Scientist: The target is an N-acetyltransferase domain-containing protein from Gammaproteobacteria: MTNKVIIRSAETRDIAAVLPLMHKLAEFEGYRHQFKVTASSLRTIIEQNNDTGIVVADSADAIVGYLAYYYLPFTYDLSPWLVIKELFVCANARNRGVGQALFAQARHLCASKGGHKIKWEVLTQNHNAQRFYQRCGAQLEDEWRIMSLRVPPA

The starting binder is a nanobody, numbered sequentially along its chain: QVKLQESGGGLVQPGESLTLSCAVSVRTFSRAYLGWYRQAPGKQREMVASIGRYGDALYLDSVKGRFTVSRDNTKNTVKLQMNSLKPEDTAIYYCNASELRGREIVDYWGQGTQVTVSS

Predicted structure:
């Protein structure tokens, strides 16, 4: 009964709850050493609420998940595709529909700007996440490769 | 059989210090993400300090410079040194450990220890 979860855009009051979750994700996903997000940078993102945003899953007692996203402004169909950059759901909130609700909000956000597509990356070894995404209707794209090039500092 | 046991709480005067300690029995302590959270009556639980497996620490802004988190991988303990305590630091303090089980991040919590700073 007390597990009602509200999916909403993050507010500045959520920063103290969200930032530790981001650190935890960075630690276990292996990019903690490159993690530069601060309370100040999150405040800027939340206050501008422009091409980048954060959605939270609010359980009244705690923030139990978040989804960080941005819009891809140039696409061949000229629609803004939504890119999910981070998705985190606390283990005690899994199987309560929180991940599915976060995805539903991402679909709503994308559609509200006239977008037709949501894209994101998932670790190849994270089979549980991949199965979850497929249950939400996602398809693994295997015709393309993600390429990267390091740009040295000036 | 994961167990987290806090100790070191108590009643102190403003400006005094306390050291909280937590004995942590997770499967692989050296790879756990560890932290201290607190909860005052009527408020949400908030992270006070956390520390990753390489010693990187994160602090709540209001305690930065006053509190120090540390971990001892030989004794499987995480500690919170609390200096210059203020009445607003009054709360139940919880030890937290996170570990990777399969591909999932799992949190474990202690039962909490009361810290009271008289006003």

Where do they meet?

Colleague: Mainly at a target helix carrying Pro20, His23, Lys24, Glu27 and Phe28. The binder's CDR loops gather there, while CDR3 also reaches target Arg94 and Asn126, and the framework meets target Ala60 and Asp61. Every structure and outcome here comes from computation rather than measurement.

Scientist: What is the expected affinity change for Ser98Asp, in CDR3?

Colleague: A large decrease. The serine hydrogen-bonds to target Lys24 and packs against it and Phe28. An acid beside a lysine looks sensible, yet this variant has no reliable pose, and the contacts don't say why.

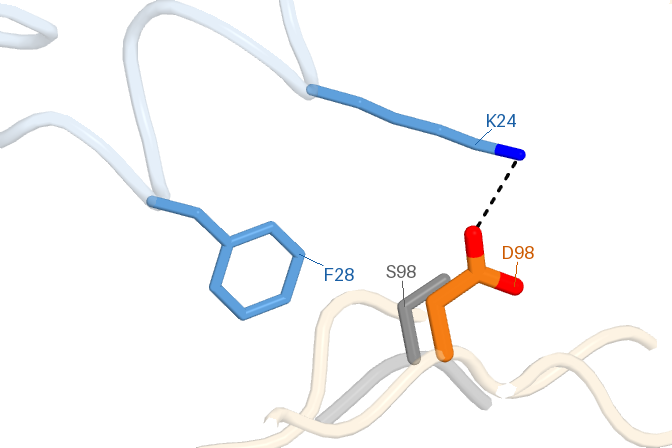
Ser98Asp beside Lys24 and Phe28, with the old side chain gray, the new one orange and target residues blue. The close-ups each come from a single predicted structure, whose polar contacts are dashed; the text goes by what most predictions agree on, which may be fewer bonds.

Scientist: Does Ser98Pro make a better binder?

Colleague: No, a worse one is predicted, with an uncertain pose. Proline lacks the hydroxyl that can bond to target Lys24, and may constrain the loop.

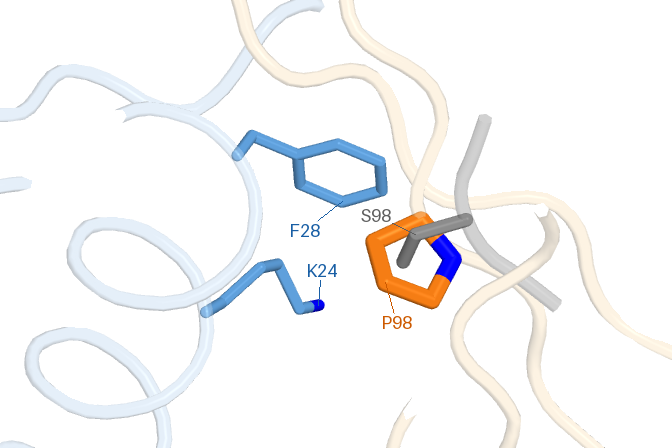
Ser98Pro, overlaid on the earlier pose, near Lys24 and Phe28.

Scientist: With Arg103Phe, in CDR3, does the binder hold on any differently?

Colleague: Yes, its modelled hold is far weaker. Arginine rests against target Asn126. Phenylalanine has no polar tip to offer that neighbor, though without a dependable pose this explanation is tentative.

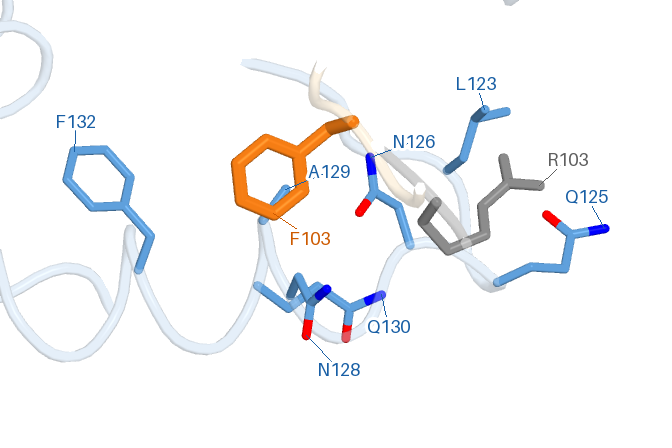
Arg103Phe, overlaid on the earlier pose, near Leu123, Gln125 and Asn126.

Scientist: What is expected from Gly52Val, in CDR2?

Colleague: A large drop in predicted affinity, and no settled pose. Glycine only grazes target Glu27; a branched side chain may crowd that spot or strain the loop.

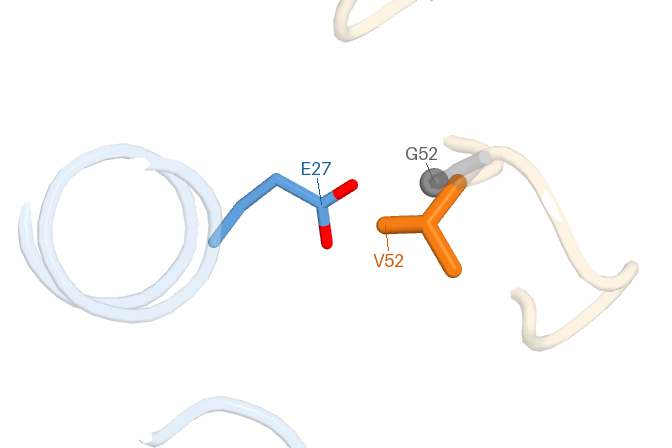
Gly52Val, overlaid on the earlier pose, near Glu27.

Scientist: Does Arg103Leu improve binding?

Colleague: No, it is predicted to be far worse, and can't be placed reliably. Like phenylalanine, leucine puts plain hydrocarbon where arginine meets the target's polar Asn126.

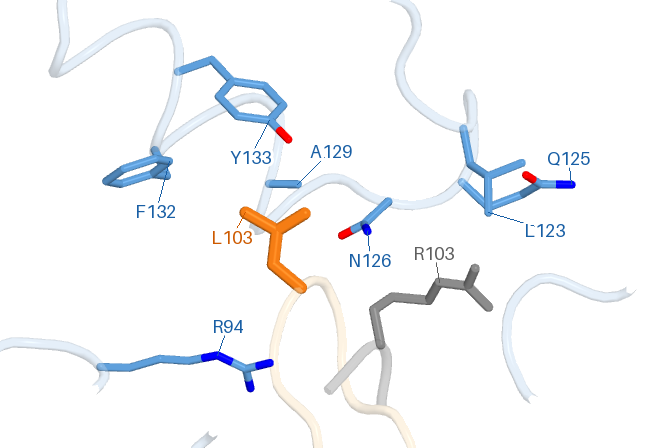
Arg103Leu, overlaid on the earlier pose, near Leu123, Gln125 and Asn126.

Scientist: Does Tyr33Trp, in CDR1, change the hold?

Colleague: Yes, the predicted hold weakens sharply and the pose becomes doubtful. Tyrosine lies against target Lys24, Glu27 and Phe28. Tryptophan is also aromatic, but perhaps too bulky here.

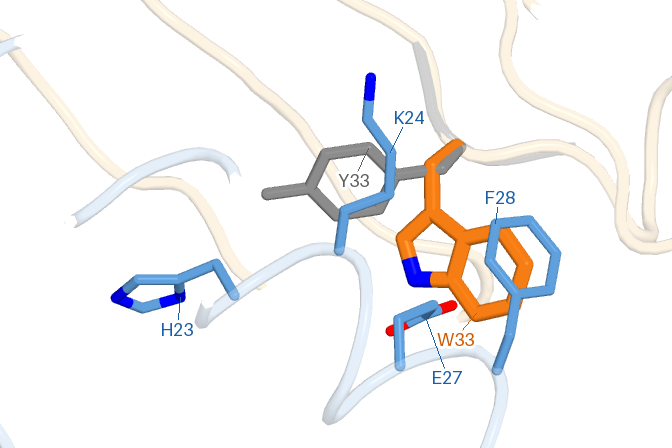
Tyr33Trp, overlaid on the earlier pose, near Lys24, Glu27 and Phe28.

Scientist: And the expected affinity change for Tyr33Glu?

Colleague: A large decrease, with no trustworthy pose. Glutamate gives up the ring's packing surface and may bring negative charge close to target Glu27.

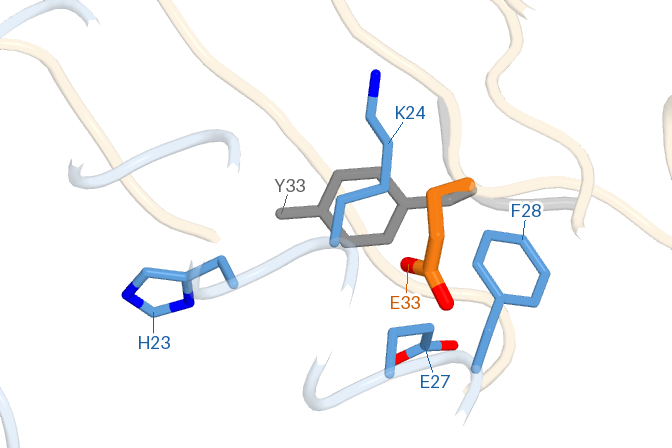
Tyr33Glu, overlaid on the earlier pose, near Lys24, Glu27 and Phe28.

Scientist: Does Asn96Ile + Ile105Leu, both in CDR3, make a better binder?

Colleague: No, a far worse one in the predictions, without a convincing pose. Asn96 brushes target Lys24, and Ile105 packs against Lys24 and Phe28. Lost polarity or altered shape could matter, but this round can't separate them.

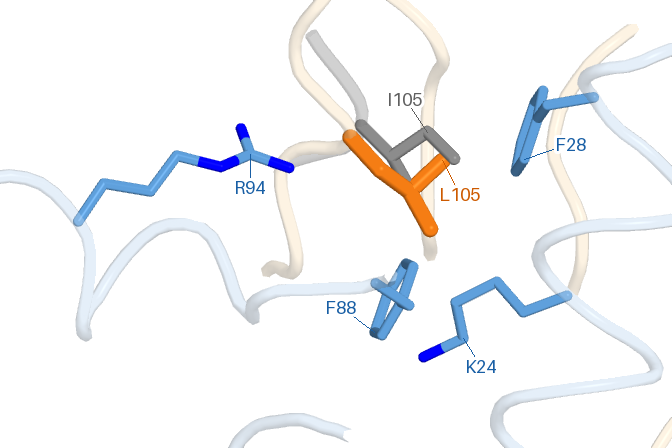
Ile105Leu, overlaid on the earlier pose, near Lys24, Phe28 and Phe88.

Scientist: How does the hold change with Leu58Asn + Glu104Asp, in CDR2 and CDR3?

Colleague: It is predicted to strengthen, making this the best design so far. Leu58 packs on target Pro20 and His23; asparagine keeps His23 and hydrogen-bonds to Arg32. The shorter Asp104 loses glutamate's salt bridge to target Arg94. Meanwhile, binder Ile105 trades target Lys24 for Phe88, and some other packing disappears. The new hydrogen bond may help, but neither swap earns the credit alone.

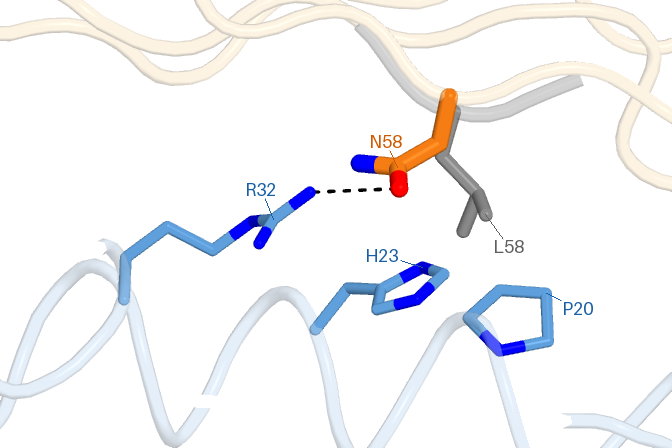
Leu58Asn beside Pro20, His23 and Arg32.

Scientist: Building on that, what is expected from Ser98Thr?

Colleague: A decrease in predicted affinity, so serine stays. In this design serine packs on target Phe28; threonine keeps that and adds packing and a hydrogen bond with Lys24. Those gains don't explain the loss.

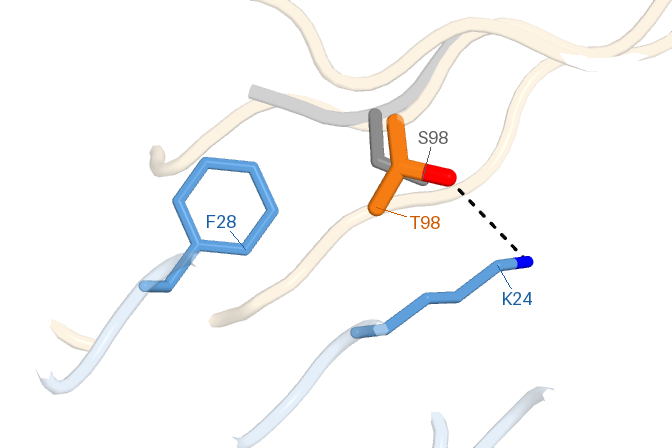
Ser98Thr beside Lys24 and Phe28.

Scientist: Does Asn58Gly give a better binder?

Colleague: No, predicted binding is worse. Glycine loses the packing on target His23 and the hydrogen bond to Arg32, which it now merely skims. That suggests the asparagine side chain contributes.

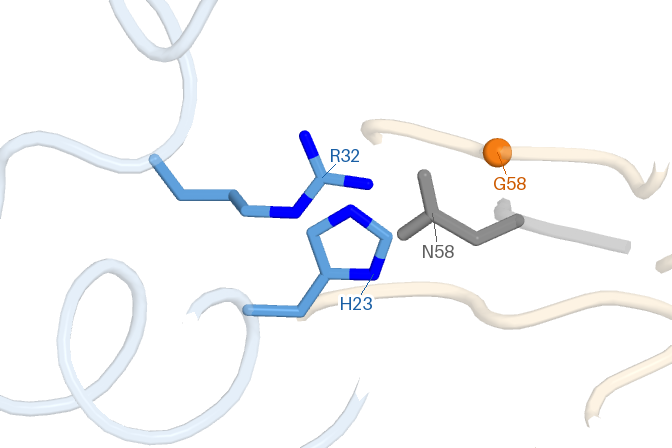
Asn58Gly beside His23 and Arg32.

Scientist: With Arg103Tyr, is the hold any different?

Colleague: Yes, it holds better in the model and becomes the best design so far. Arginine reaches only target Asn126, while tyrosine also covers Leu123 and Gln125. A ring with a polar tip may suit this mixed surface. Phenylalanine's loss came before the swaps at 58 and 104, though, so we can't simply credit the hydroxyl.

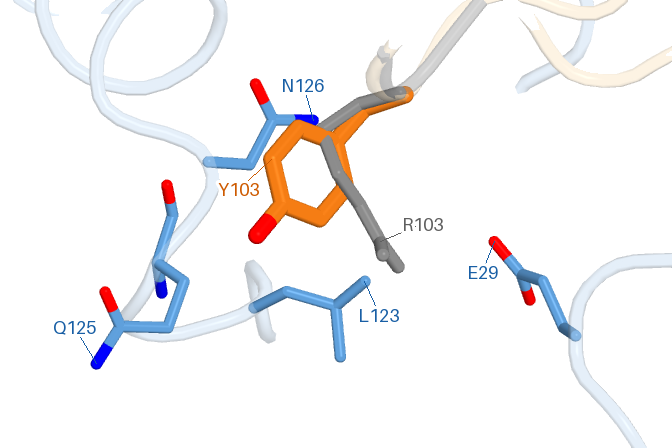
Arg103Tyr beside Leu123, Gln125 and Asn126.

Scientist: From there, what is the expected change for Tyr103Gln?

Colleague: A decrease, so tyrosine stays. Glutamine keeps only target Asn126, and binder Gln44 also loses its packing on target Asp61. Polarity alone apparently can't replace the ring's breadth.

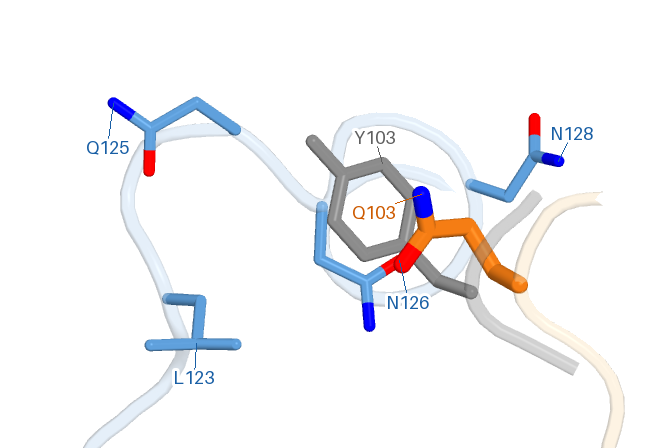
Tyr103Gln beside Leu123, Gln125 and Asn126.

Scientist: Does Leu100Lys, in CDR3, improve the binder?

Colleague: No, predicted binding is about the same, and leucine stays. Both pack on target Phe28, lysine presumably through its hydrocarbon stem. Lysine adds a hydrogen bond to that residue's backbone, and the framework gains bonds to target Asp58 and Asp61, without evident benefit.

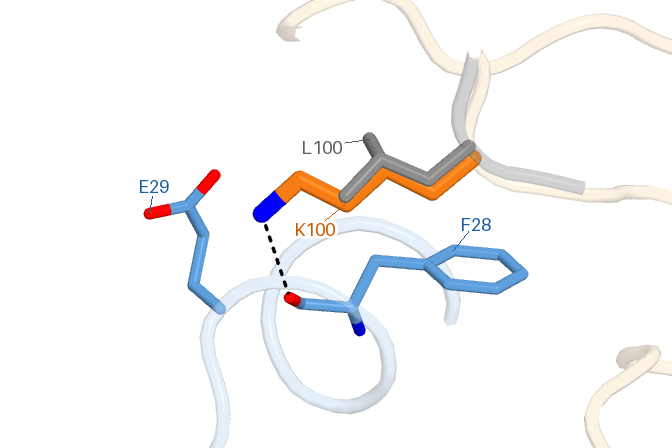
Leu100Lys beside Phe28 and Glu29.

Scientist: If we swap in Arg53Phe, in CDR2, does the hold change?

Colleague: Yes, it is predicted to improve, and this becomes the best design so far. The backbone hydrogen bond to target Glu27 survives, and the ring adds packing against Glu27 and Phe28, plausibly explaining the gain. Binder Ser98 and Ile105 regain packing on target Lys24, while Asn96 loses a hydrogen bond to it.

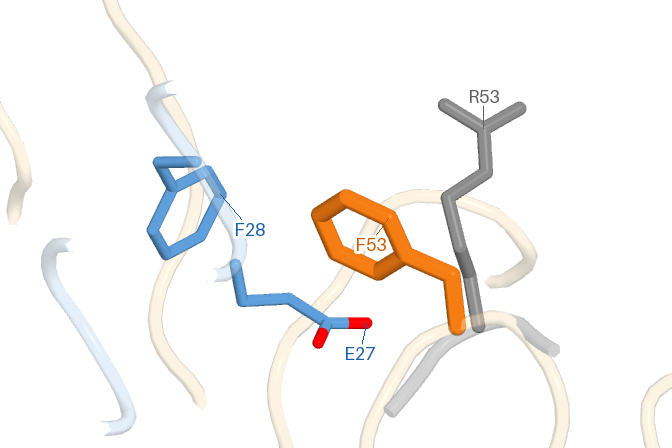
Arg53Phe beside Glu27 and Phe28.

Scientist: What is the expected affinity change for Tyr33Glu + Leu100Ile?

Colleague: A large decrease, with no credible pose. Both original residues pack on target Phe28, and tyrosine also covers Lys24 and Glu27. Tyr33Glu did badly alone, so it may suffice to explain this; isoleucine's own effect is unknown.

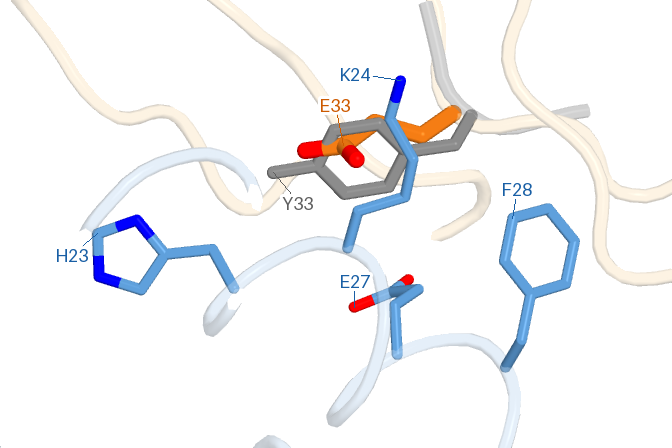
Tyr33Glu, overlaid on the earlier pose, near Lys24, Glu27 and Phe28.

Scientist: Does Ser98Asp make the present design a better binder?

Colleague: Yes, the predictions say it does, and we carry it forward. Aspartate keeps the packing on target Lys24 and Phe28 and replaces serine's hydrogen bond with a salt bridge to Lys24. Binder Tyr37 and Asn96 gain hydrogen bonds to that lysine, while Asp107 loses its salt bridge and Ile105 its packing there. The same swap hurt badly in the starting design, so its value seems to depend on the intervening changes, though which ones is unclear.

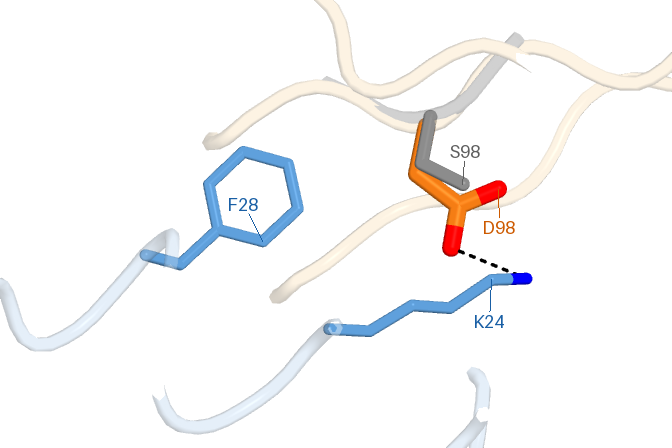
Ser98Asp beside Lys24 and Phe28.

Scientist: With Phe53Leu, does the binder hold on differently?

Colleague: Yes, its predicted hold is far weaker, and the pose is unreliable. Leucine may fit target Glu27 and Phe28 less well than the flat ring does. Since arginine was tolerated here, lost packing is probably only part of the explanation.

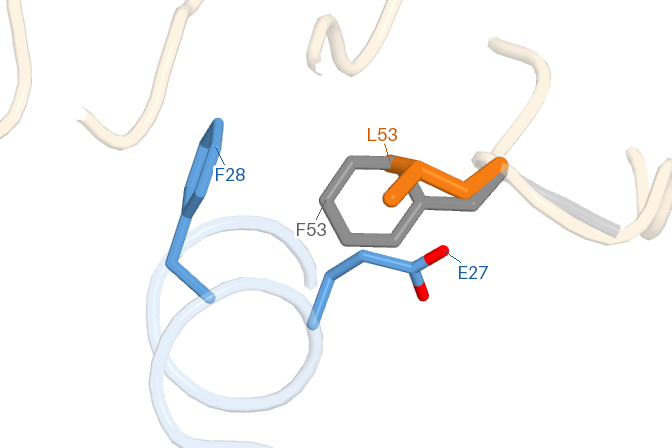
Phe53Leu, overlaid on the earlier pose, near Glu27 and Phe28.

Scientist: Which design is best overall?

Colleague: The one with Arg53Phe + Leu58Asn + Ser98Asp + Arg103Tyr + Glu104Asp. It has a confidently modelled interface and is predicted to bind far better than the start: QVKLQESGGGLVQPGESLTLSCAVSVRTFSRAYLGWYRQAPGKQREMVASIGFYGDANYLDSVKGRFTVSRDNTKNTVKLQMNSLKPEDTAIYYCNADELRGYDIVDYWGQGTQVTVSS

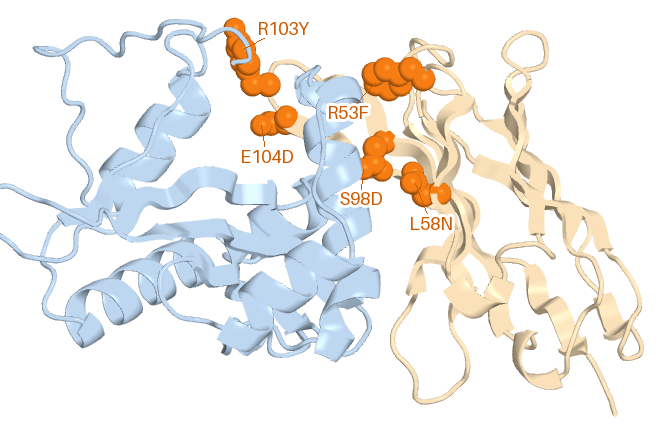
The final complex, with the target pale blue, the binder pale orange and the changed side chains as orange spheres.

Scientist: So what does this target want from a binder?

Colleague: The predictions favor close packing around target Glu27 and Phe28, with tyrosine at binder position 33, phenylalanine at 53, and leucine or lysine at 100. Target Lys24 takes polar partners: binder Tyr37, Asn96 and, once the other swaps are present, Asp98.

Around that core, they favor asparagine at 58 for target His23 and Arg32, and tyrosine at 103 across Leu123, Gln125 and Asn126. In the final model, binder Asp104 does form a salt bridge with target Arg94, Ile105 packs on Phe28 and Phe88, Asp107 bonds to Asn92, and the framework engages the stretch from Asp58 to Ala62.

They disfavor tryptophan or glutamate at 33, valine at 52, leucine at 53, glycine at 58, proline or threonine at 98, and phenylalanine, leucine or glutamine at 103. Each verdict belongs to the design it was tested in, as aspartate at 98 shows.